Substitutions in an antibody Fv designed against Leuconostoc Tad2

The target, a Thoeris anti-defense Tad2 family protein from Leuconostoc: MRNINITEATKKALQSGRGITRPDFIKNTKYGLWFLPTKSTLGYLIIDNKEITPLWQPSANDIIANDWIVYG

The starting antibody Fv: VH: QVQLVQSGAEVKKPGSSVKVSCKASGGSFRLSIFSWVRQAPGQGLEWMGGIRTVIDDTNYAQKFQGRVTITADESTSTAYMELSSLRSEDTAVYYCARMRLKPPGDEDEDDNRGYIWGQGTTVTVSS VL: QSALTQPASVSASPGQSITISCTGTSSDVEDMDFVSWYQQHPGKAPKLLIFDVSNRASGVSHRFSGSKSGNTASLTISGLQAEDEADYYCASEAYEFALVFGTGTKVTVL

Structure prediction before any mutation:
Amino acid sequence: MRNINITEATKKALQSGRGITRPDFIKNTKYGLWFLPTKSTLGYLIIDNKEITPLWQPSANDIIANDWIVYG
Amino acid sequence: QVQLVQSGAEVKKPGSSVKVSCKASGGSFRLSIFSWVRQAPGQGLEWMGGIRTVIDDTNYAQKFQGRVTITADESTSTAYMELSSLRSEDTAVYYCARMRLKPPGDEDEDDNRGYIWGQGTTVTVSS
Amino acid sequence: QSALTQPASVSASPGQSITISCTGTSSDVEDMDFVSWYQQHPGKAPKLLIFDVSNRASGVSHRFSGSKSGNTASLTISGLQAEDEADYYCASEAYEFALVFGTGTKVTVL
């Protein structure tokens, strides 16, 4: 997976039941931070190793980024 | 290493229901997708439905919608599939299969991003 | 209704290589990015061979390899051995973690 925006990454993740991340989220956190899209009001789950938090709040920079990958 | 152990074989009459259990050991039950797949004698593999255990969301194949219910119980690390209104054509081996969502740094799993299968449960529907 | 299409059977002699195709339609499986392959001996549960198109599962012989081109994934078995005689299924992950299986291929070692 290379150089895709959040919309494309989310579509692919929903298509496979997987999550999304950016290289910086993997590189700059201890366990590699990633996000699992849901079709529910829980939105995207934030996954940090075994810690799971609903309702991910992306930054504007995350929304416009083009380095999203399917992950998980 | 993840292992899946399913409940024993069942003989059922048409019109009844069957509930098959799938006990998982090893790995993270919470970060899993459990799928139920059946195989009629001499036939291929047929996906019935699945559950993502993190939030218990489910998806069912259209063919089984309304007859199948898939649930999970994290406290016992067990997934369940219940098929109602059984017919003779439901005679098959029923498999549970688990795919982990891949967390970085999880030392408890020799993890492949594909399904690991239980031993199967034979369900025979006859009058 | 839109299974992944595989040849019904493939046969070859020991030591030869075979390739099993797995072709999706655009309506059911868009990219074939998440294809896995399973081996099933008679009376046994399927065993994972390949995931994510080309990654071998732990403990699986290097004689098994996977690839894709367009809407077709392929499993190649090199150095065919008697123990490779089995049924082989491709599967693709699909919308809302659904799973679409191929029609299955019986491999016969001559």

The site spans a helical stretch from Lys12 to Ser16, the adjoining Gly17 and Arg18, strand residues including Trp34, Leu36, Leu45, Ile52 and Tyr71, and nearby loops. Numbering runs sequentially along each chain. Antibody residues are marked heavy or light, and unmarked residues belong to the target. All structures are models, and every statement about binding is a prediction computed from them, with nothing measured.

What happens when the starting design receives heavy P104Q/R113S and light D33P? Heavy Pro104 rests against Tyr31, Gly32 and Tyr71, heavy Arg113 touches Arg18 and hydrogen-bonds to Gly72, and light Asp33 touches Met1 and forms a salt bridge with Lys12. The combination is expected to reduce affinity. Heavy Gln104 gains a backbone hydrogen bond to Tyr71, but heavy Ser113 only grazes Arg18, and both light Asp31 and position 33 lose their bridges to Lys12. Those losses may outweigh the new bond.

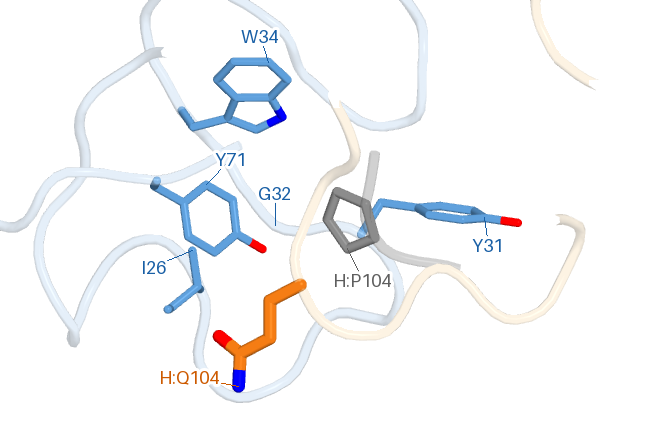
Heavy P104Q near Tyr31, Gly32 and Tyr71, with the old side chain gray, the new one orange and target residues blue. Here and below, any dashes link polar atoms that lie close in one sampled model; the description keeps to bonds found in a majority of the models.

How does heavy P104E fare alone, replacing that same proline against Tyr31, Gly32 and Tyr71? Predicted affinity is about unchanged, so the starting design stays. The glutamate gives up the packing but hydrogen-bonds to Tyr71 through its backbone, perhaps an even trade.

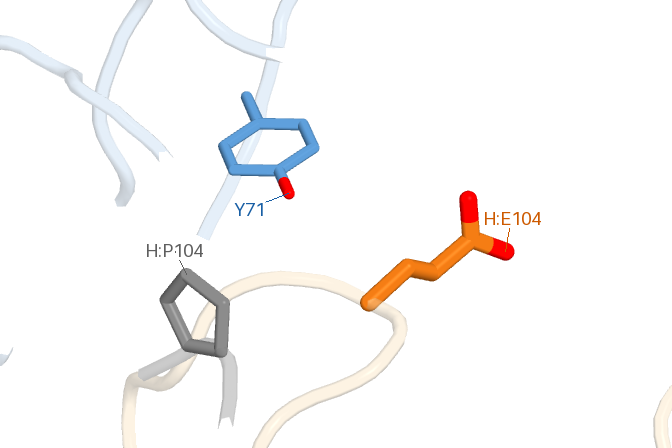
Heavy P104E beside Tyr71, with the old binder laid onto the new pose.

Light Tyr95 packs against Leu14 and shares a backbone hydrogen bond with Gln15, so what does light Y95F do? It makes little predicted difference and is not kept. The phenylalanine only brushes Leu14, Gln15 and Lys39, suggesting that the tyrosine's contacts are dispensable.

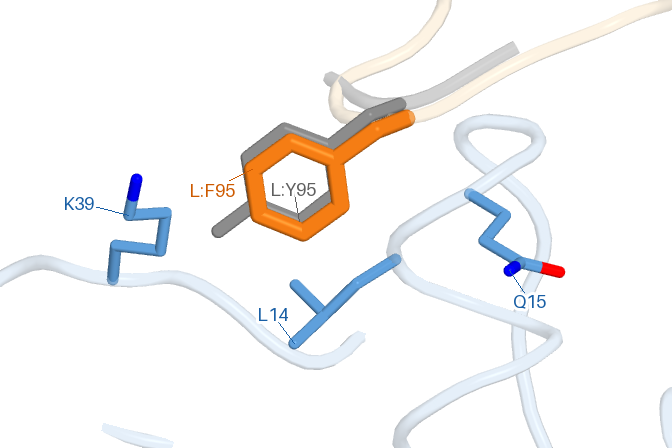
Light Y95F near Leu14, Gln15 and Lys39.

What about light E93F, at a glutamate that touches Ser16 and forms a salt bridge with Arg18? This is expected to enhance affinity, and it becomes the working design. Light Phe93 packs against Gln15 and Ser16 and makes a backbone hydrogen bond to Gln15, while heavy Arg113 gains one to Arg18. Covering the helix end with a ring seems worth more than the lost charge pair, perhaps because light Asp52 also pairs with Arg18.

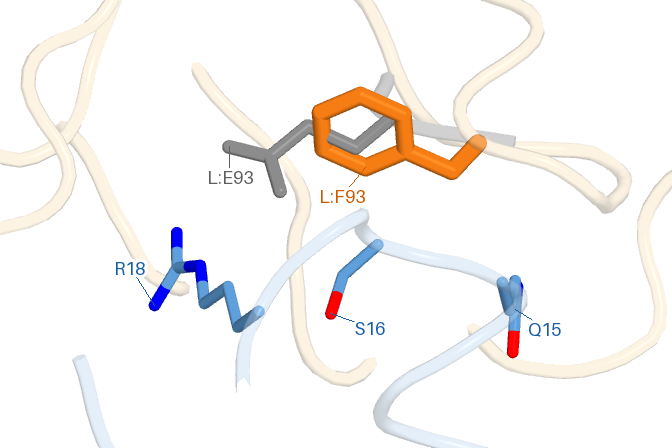
Light E93F with Gln15, Ser16 and Arg18.

What follows from heavy V54A, which shortens a side chain lying against Leu45 and Ile52? The result is a predicted gain, and the working design adopts it. The alanine itself makes scant contact, but heavy Ile55 regains the packing on Leu45 that it lost in the previous round, and heavy Leu31 reaches Lys50. A smaller residue may let its neighbors settle closer.

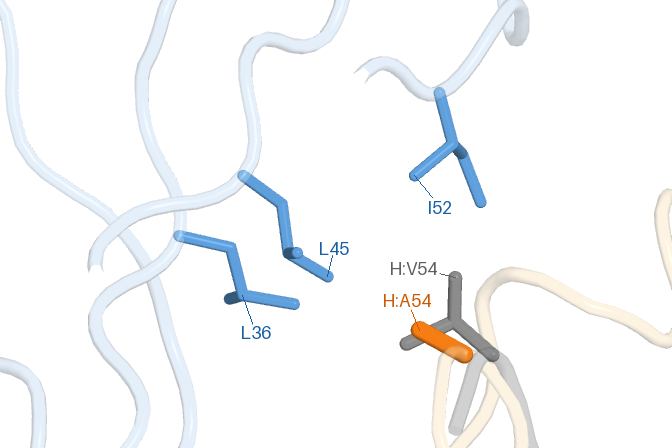
Heavy V54A near Leu36, Leu45 and Ile52.

How does heavy L31Y/I33L/L101I compare? Heavy Leu31 currently meets Ile47, Lys50 and Ile52, heavy Ile33 meets Gly17, and heavy Leu101 meets Arg18 and Leu36. A large loss is predicted. The three replacements give up Lys50, Gly17 and Arg18, respectively. Shape may matter even between isomers such as leucine and isoleucine, though no single substitution can be blamed.

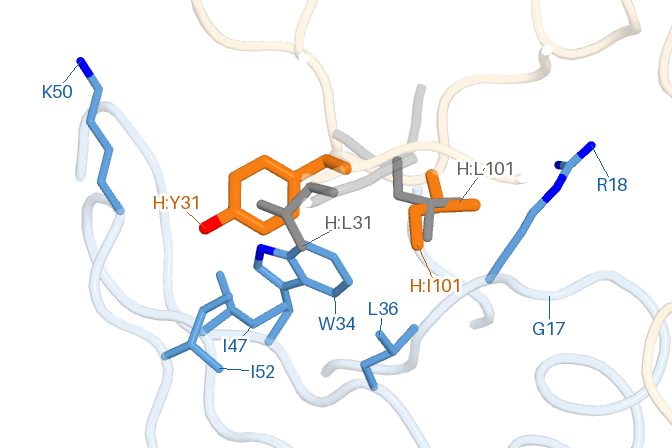
Heavy L101I/L31Y with Arg18, Leu36, Ile47, Lys50 and Ile52.

What is the effect of heavy S28N/M99I with light A98S? Heavy Ser28 only skims Lys50, heavy Met99 skims Ser16 and Arg18, and light Ala98 skims Gln15. Together they are expected to enhance affinity, and all three enter the working design. Heavy Asn28 still just brushes Lys50, and the other two make no lasting contact. Light Phe34 picks up Gln15 while heavy Leu31 loses Lys50, so the contacts offer no clear explanation.

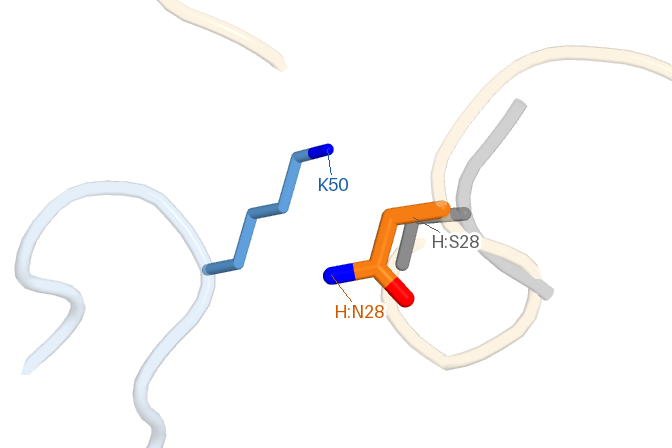
Heavy S28N beside Lys50.

With heavy Leu101 lying against Arg18 and Leu36, what does heavy L101W bring? Affinity is expected to fall sharply. The tryptophan leaves both partners for Trp34, Asn49 and Gly72, and heavy Pro103 loses Tyr71. The bulky ring probably cannot occupy the space that leucine fills.

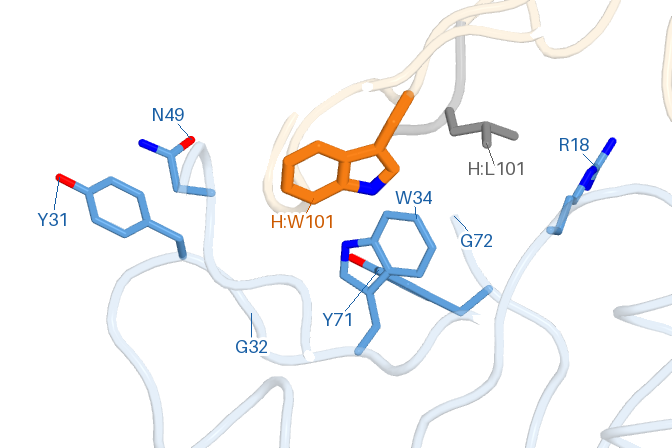
Heavy L101W among Arg18, Trp34, Asn49, Tyr71 and Gly72.

Where does light D33Y/Y95E/F97M lead? Light Asp33 pairs with Lys12, light Tyr95 now grazes Gln15, and light Phe97 makes backbone hydrogen bonds with Leu14 and Gln15. The set gives a predicted loss. Light Tyr33 packs on Met1 and Lys12 without a salt bridge, light Glu95 has no stable partner, and light Met97 keeps the Gln15 bond and touches Gly17. Light positions 96 and 97 both lose their backbone bonds to Leu14, a plausible cost alongside the missing charge pair.

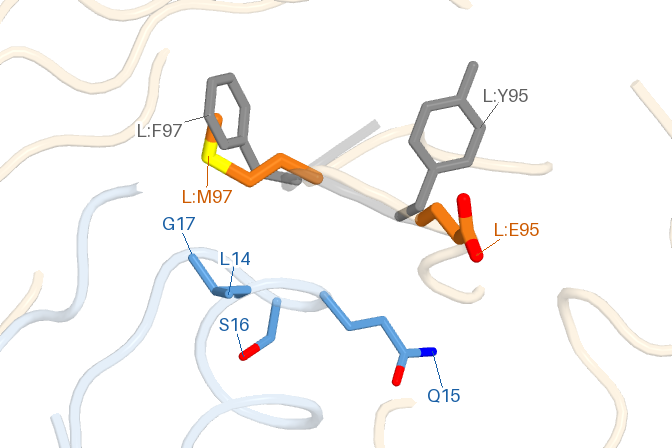
Light F97M/Y95E near Leu14, Gln15, Ser16 and Gly17.

Heavy Arg100 has no lasting contact with the target, so how does heavy R100V perform? Predicted affinity holds roughly level, and the working design stays. The valine also makes no contact, consistent with a side chain that contributes little to the interface.

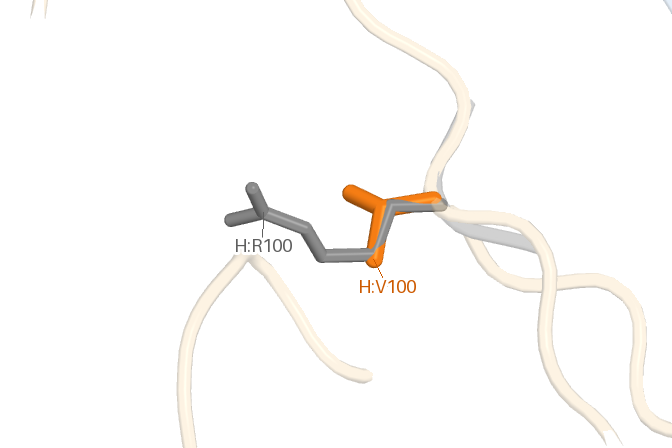
Heavy R100V, with no target residue close enough to be drawn.

What if heavy L101V puts a shorter side chain against Arg18 and Leu36? The models predict a large loss. Valine packs only on Trp34, and a new salt bridge from heavy Asp108 to Lys50 does not compensate. It probably lacks the reach to span leucine's partners.

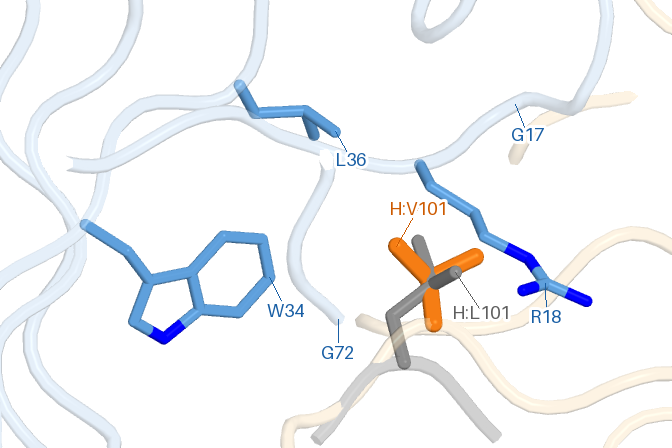
Heavy L101V near Arg18, Trp34 and Leu36.

What comes of heavy T53I, at a threonine with no persistent target contact? It is expected to reduce affinity. The isoleucine stays off the target too, but heavy Ile55 loses Leu42 and light Glu96 loses its backbone bond to Leu14. The effect is presumably indirect, perhaps through a change in loop shape.

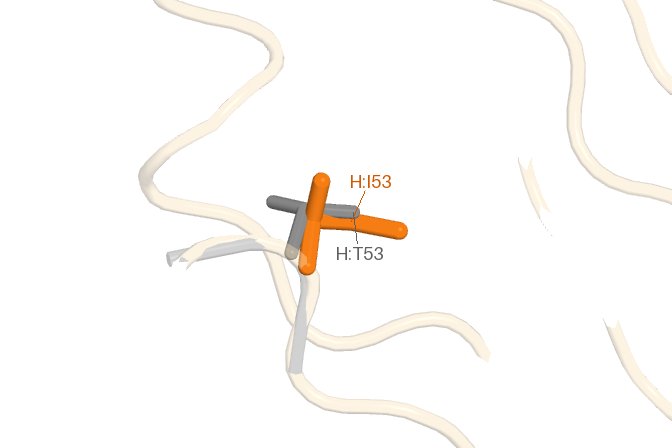
Heavy T53I, with no target residue near enough to show.

How do heavy I55Y/L101H and light A94Q work together? Heavy Ile55 covers Thr38, Leu42 and Leu45, heavy Leu101 meets Arg18 and Leu36, and light Ala94 grazes Gln15. Predicted affinity drops steeply. Heavy Tyr55 loses Leu45, while heavy His101 keeps Arg18 and hydrogen-bonds to the Gly17 backbone but loses Leu36. Light Gln94 remains peripheral. Reduced packing on the target's leucines may be responsible, although the substitutions cannot be separated.

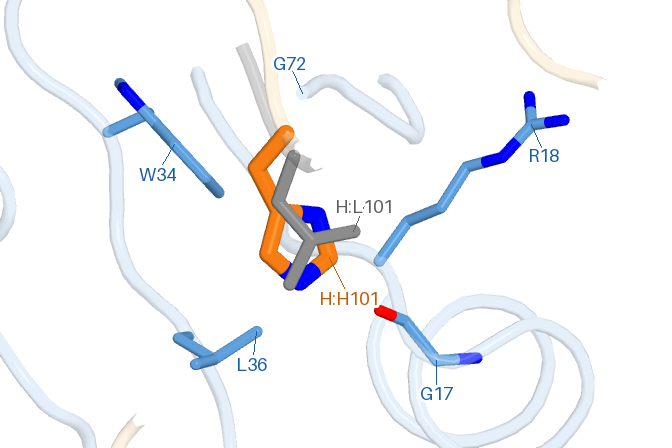
Heavy L101H with Gly17, Arg18, Trp34, Leu36 and Gly72.

What does heavy L31F/I33P/I55L do? Heavy Leu31 sits on Ile47 and Ile52, heavy Ile33 on Gly17, and heavy Ile55 on Thr38, Leu42 and Leu45. The outcome is a large predicted loss. Heavy Phe31 trades Ile47 for Leu36 and Leu45, heavy Pro33 hardly reaches Gly17, and heavy Leu55 retains only Thr38. Heavy Arg52 also loses Gly17 and its hydrogen bond to the Pro37 backbone, suggesting that the set disturbs the fit of both loops.

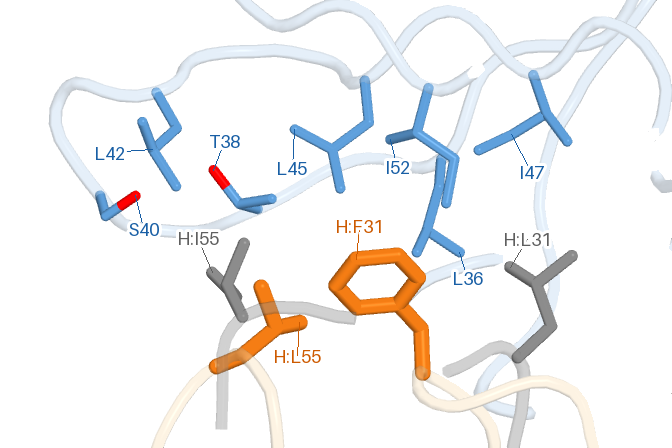
Heavy L31F/I55L among Leu36, Thr38, Leu42, Leu45, Ile47 and Ile52.

And heavy L101Y, in place of the leucine against Arg18 and Leu36? It is expected to reduce affinity, though less than tryptophan or valine. Tyrosine keeps Leu36, packs on Gly17, Trp34 and Gly72, and hydrogen-bonds to the Gly17 backbone, but loses Arg18. Retaining Leu36 may soften the loss. Of the residues tried here, only leucine holds both Arg18 and Leu36.

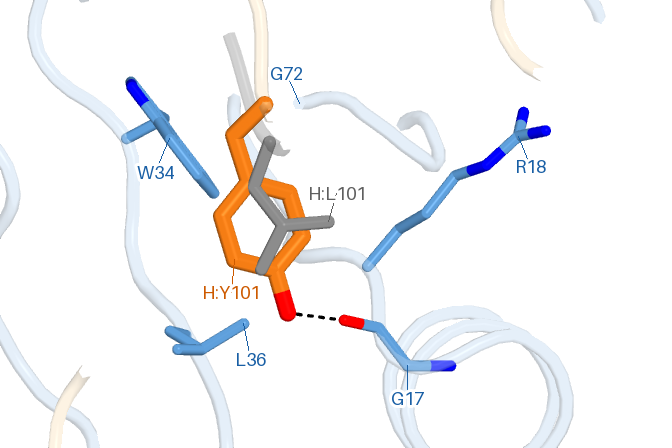
Heavy L101Y near Gly17, Arg18, Trp34, Leu36 and Gly72.

What results from heavy L31A with light F93H/E96S? Heavy Leu31 packs on Ile47 and Ile52, light Phe93 covers Gln15 and Ser16, and light Glu96 pairs with Lys39 and bonds to the Leu14 backbone. A large loss is predicted, and the complex cannot be modeled reliably enough to assign new contacts. Changing three separate anchors at once may leave too little to fix the orientation.

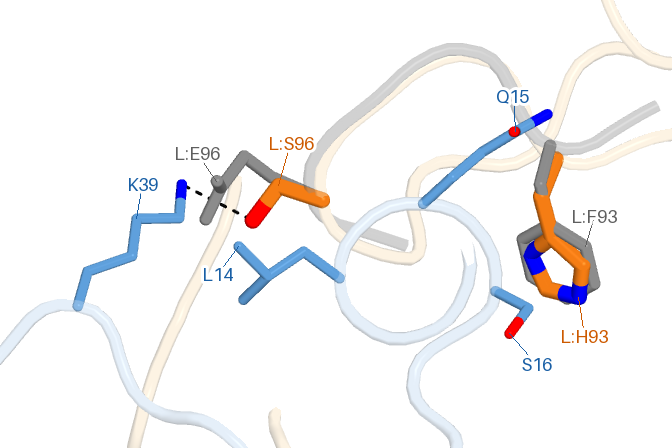
Light F93H/E96S near Leu14, Gln15, Ser16 and Lys39.

The best design overall carries heavy S28N/V54A/M99I and light E93F/A98S, with a confidently modeled interface and a large predicted gain over the start: VH: QVQLVQSGAEVKKPGSSVKVSCKASGGNFRLSIFSWVRQAPGQGLEWMGGIRTAIDDTNYAQKFQGRVTITADESTSTAYMELSSLRSEDTAVYYCARIRLKPPGDEDEDDNRGYIWGQGTTVTVSS VL: QSALTQPASVSASPGQSITISCTGTSSDVEDMDFVSWYQQHPGKAPKLLIFDVSNRASGVSHRFSGSKSGNTASLTISGLQAEDEADYYCASFAYEFSLVFGTGTKVTVL

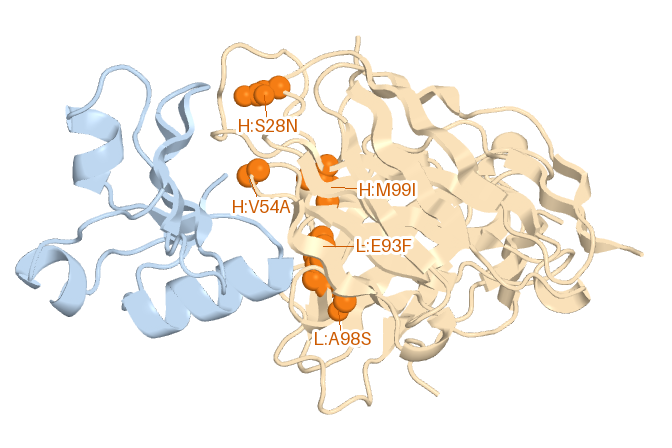
The whole final complex, with the target pale blue, the binder pale orange and side chains that differ from the start shown as orange spheres.

Against this target, the predictions favor closely fitted aliphatic side chains on the heavy chain. The clearest case is leucine at heavy 101, spanning Arg18 and Leu36. Heavy Leu31 on Ile47 and Ile52, heavy Ile33 on Gly17, and heavy Ile55 on Thr38, Leu42 and Leu45 also appear worth keeping, though they were changed only in combinations. A small residue is favored at heavy 54.

On the light chain, the predictions favor phenylalanine at 93 over Gln15 and Ser16. The best design also keeps backbone bonds from light 96 and 97 to the helix end, and acidic side chains facing basic ones: light Asp31 and Asp33 at Lys12, light Asp52 at Arg18, and light Glu96 at Lys39. Heavy 100, heavy 104 and light 95 each tolerate the single substitution tried. The changes to avoid are aromatic or shorter side chains at heavy 101, isoleucine at heavy 53, and combinations that strip away the Lys12 salt bridges or the hydrophobic packing on the target's strands.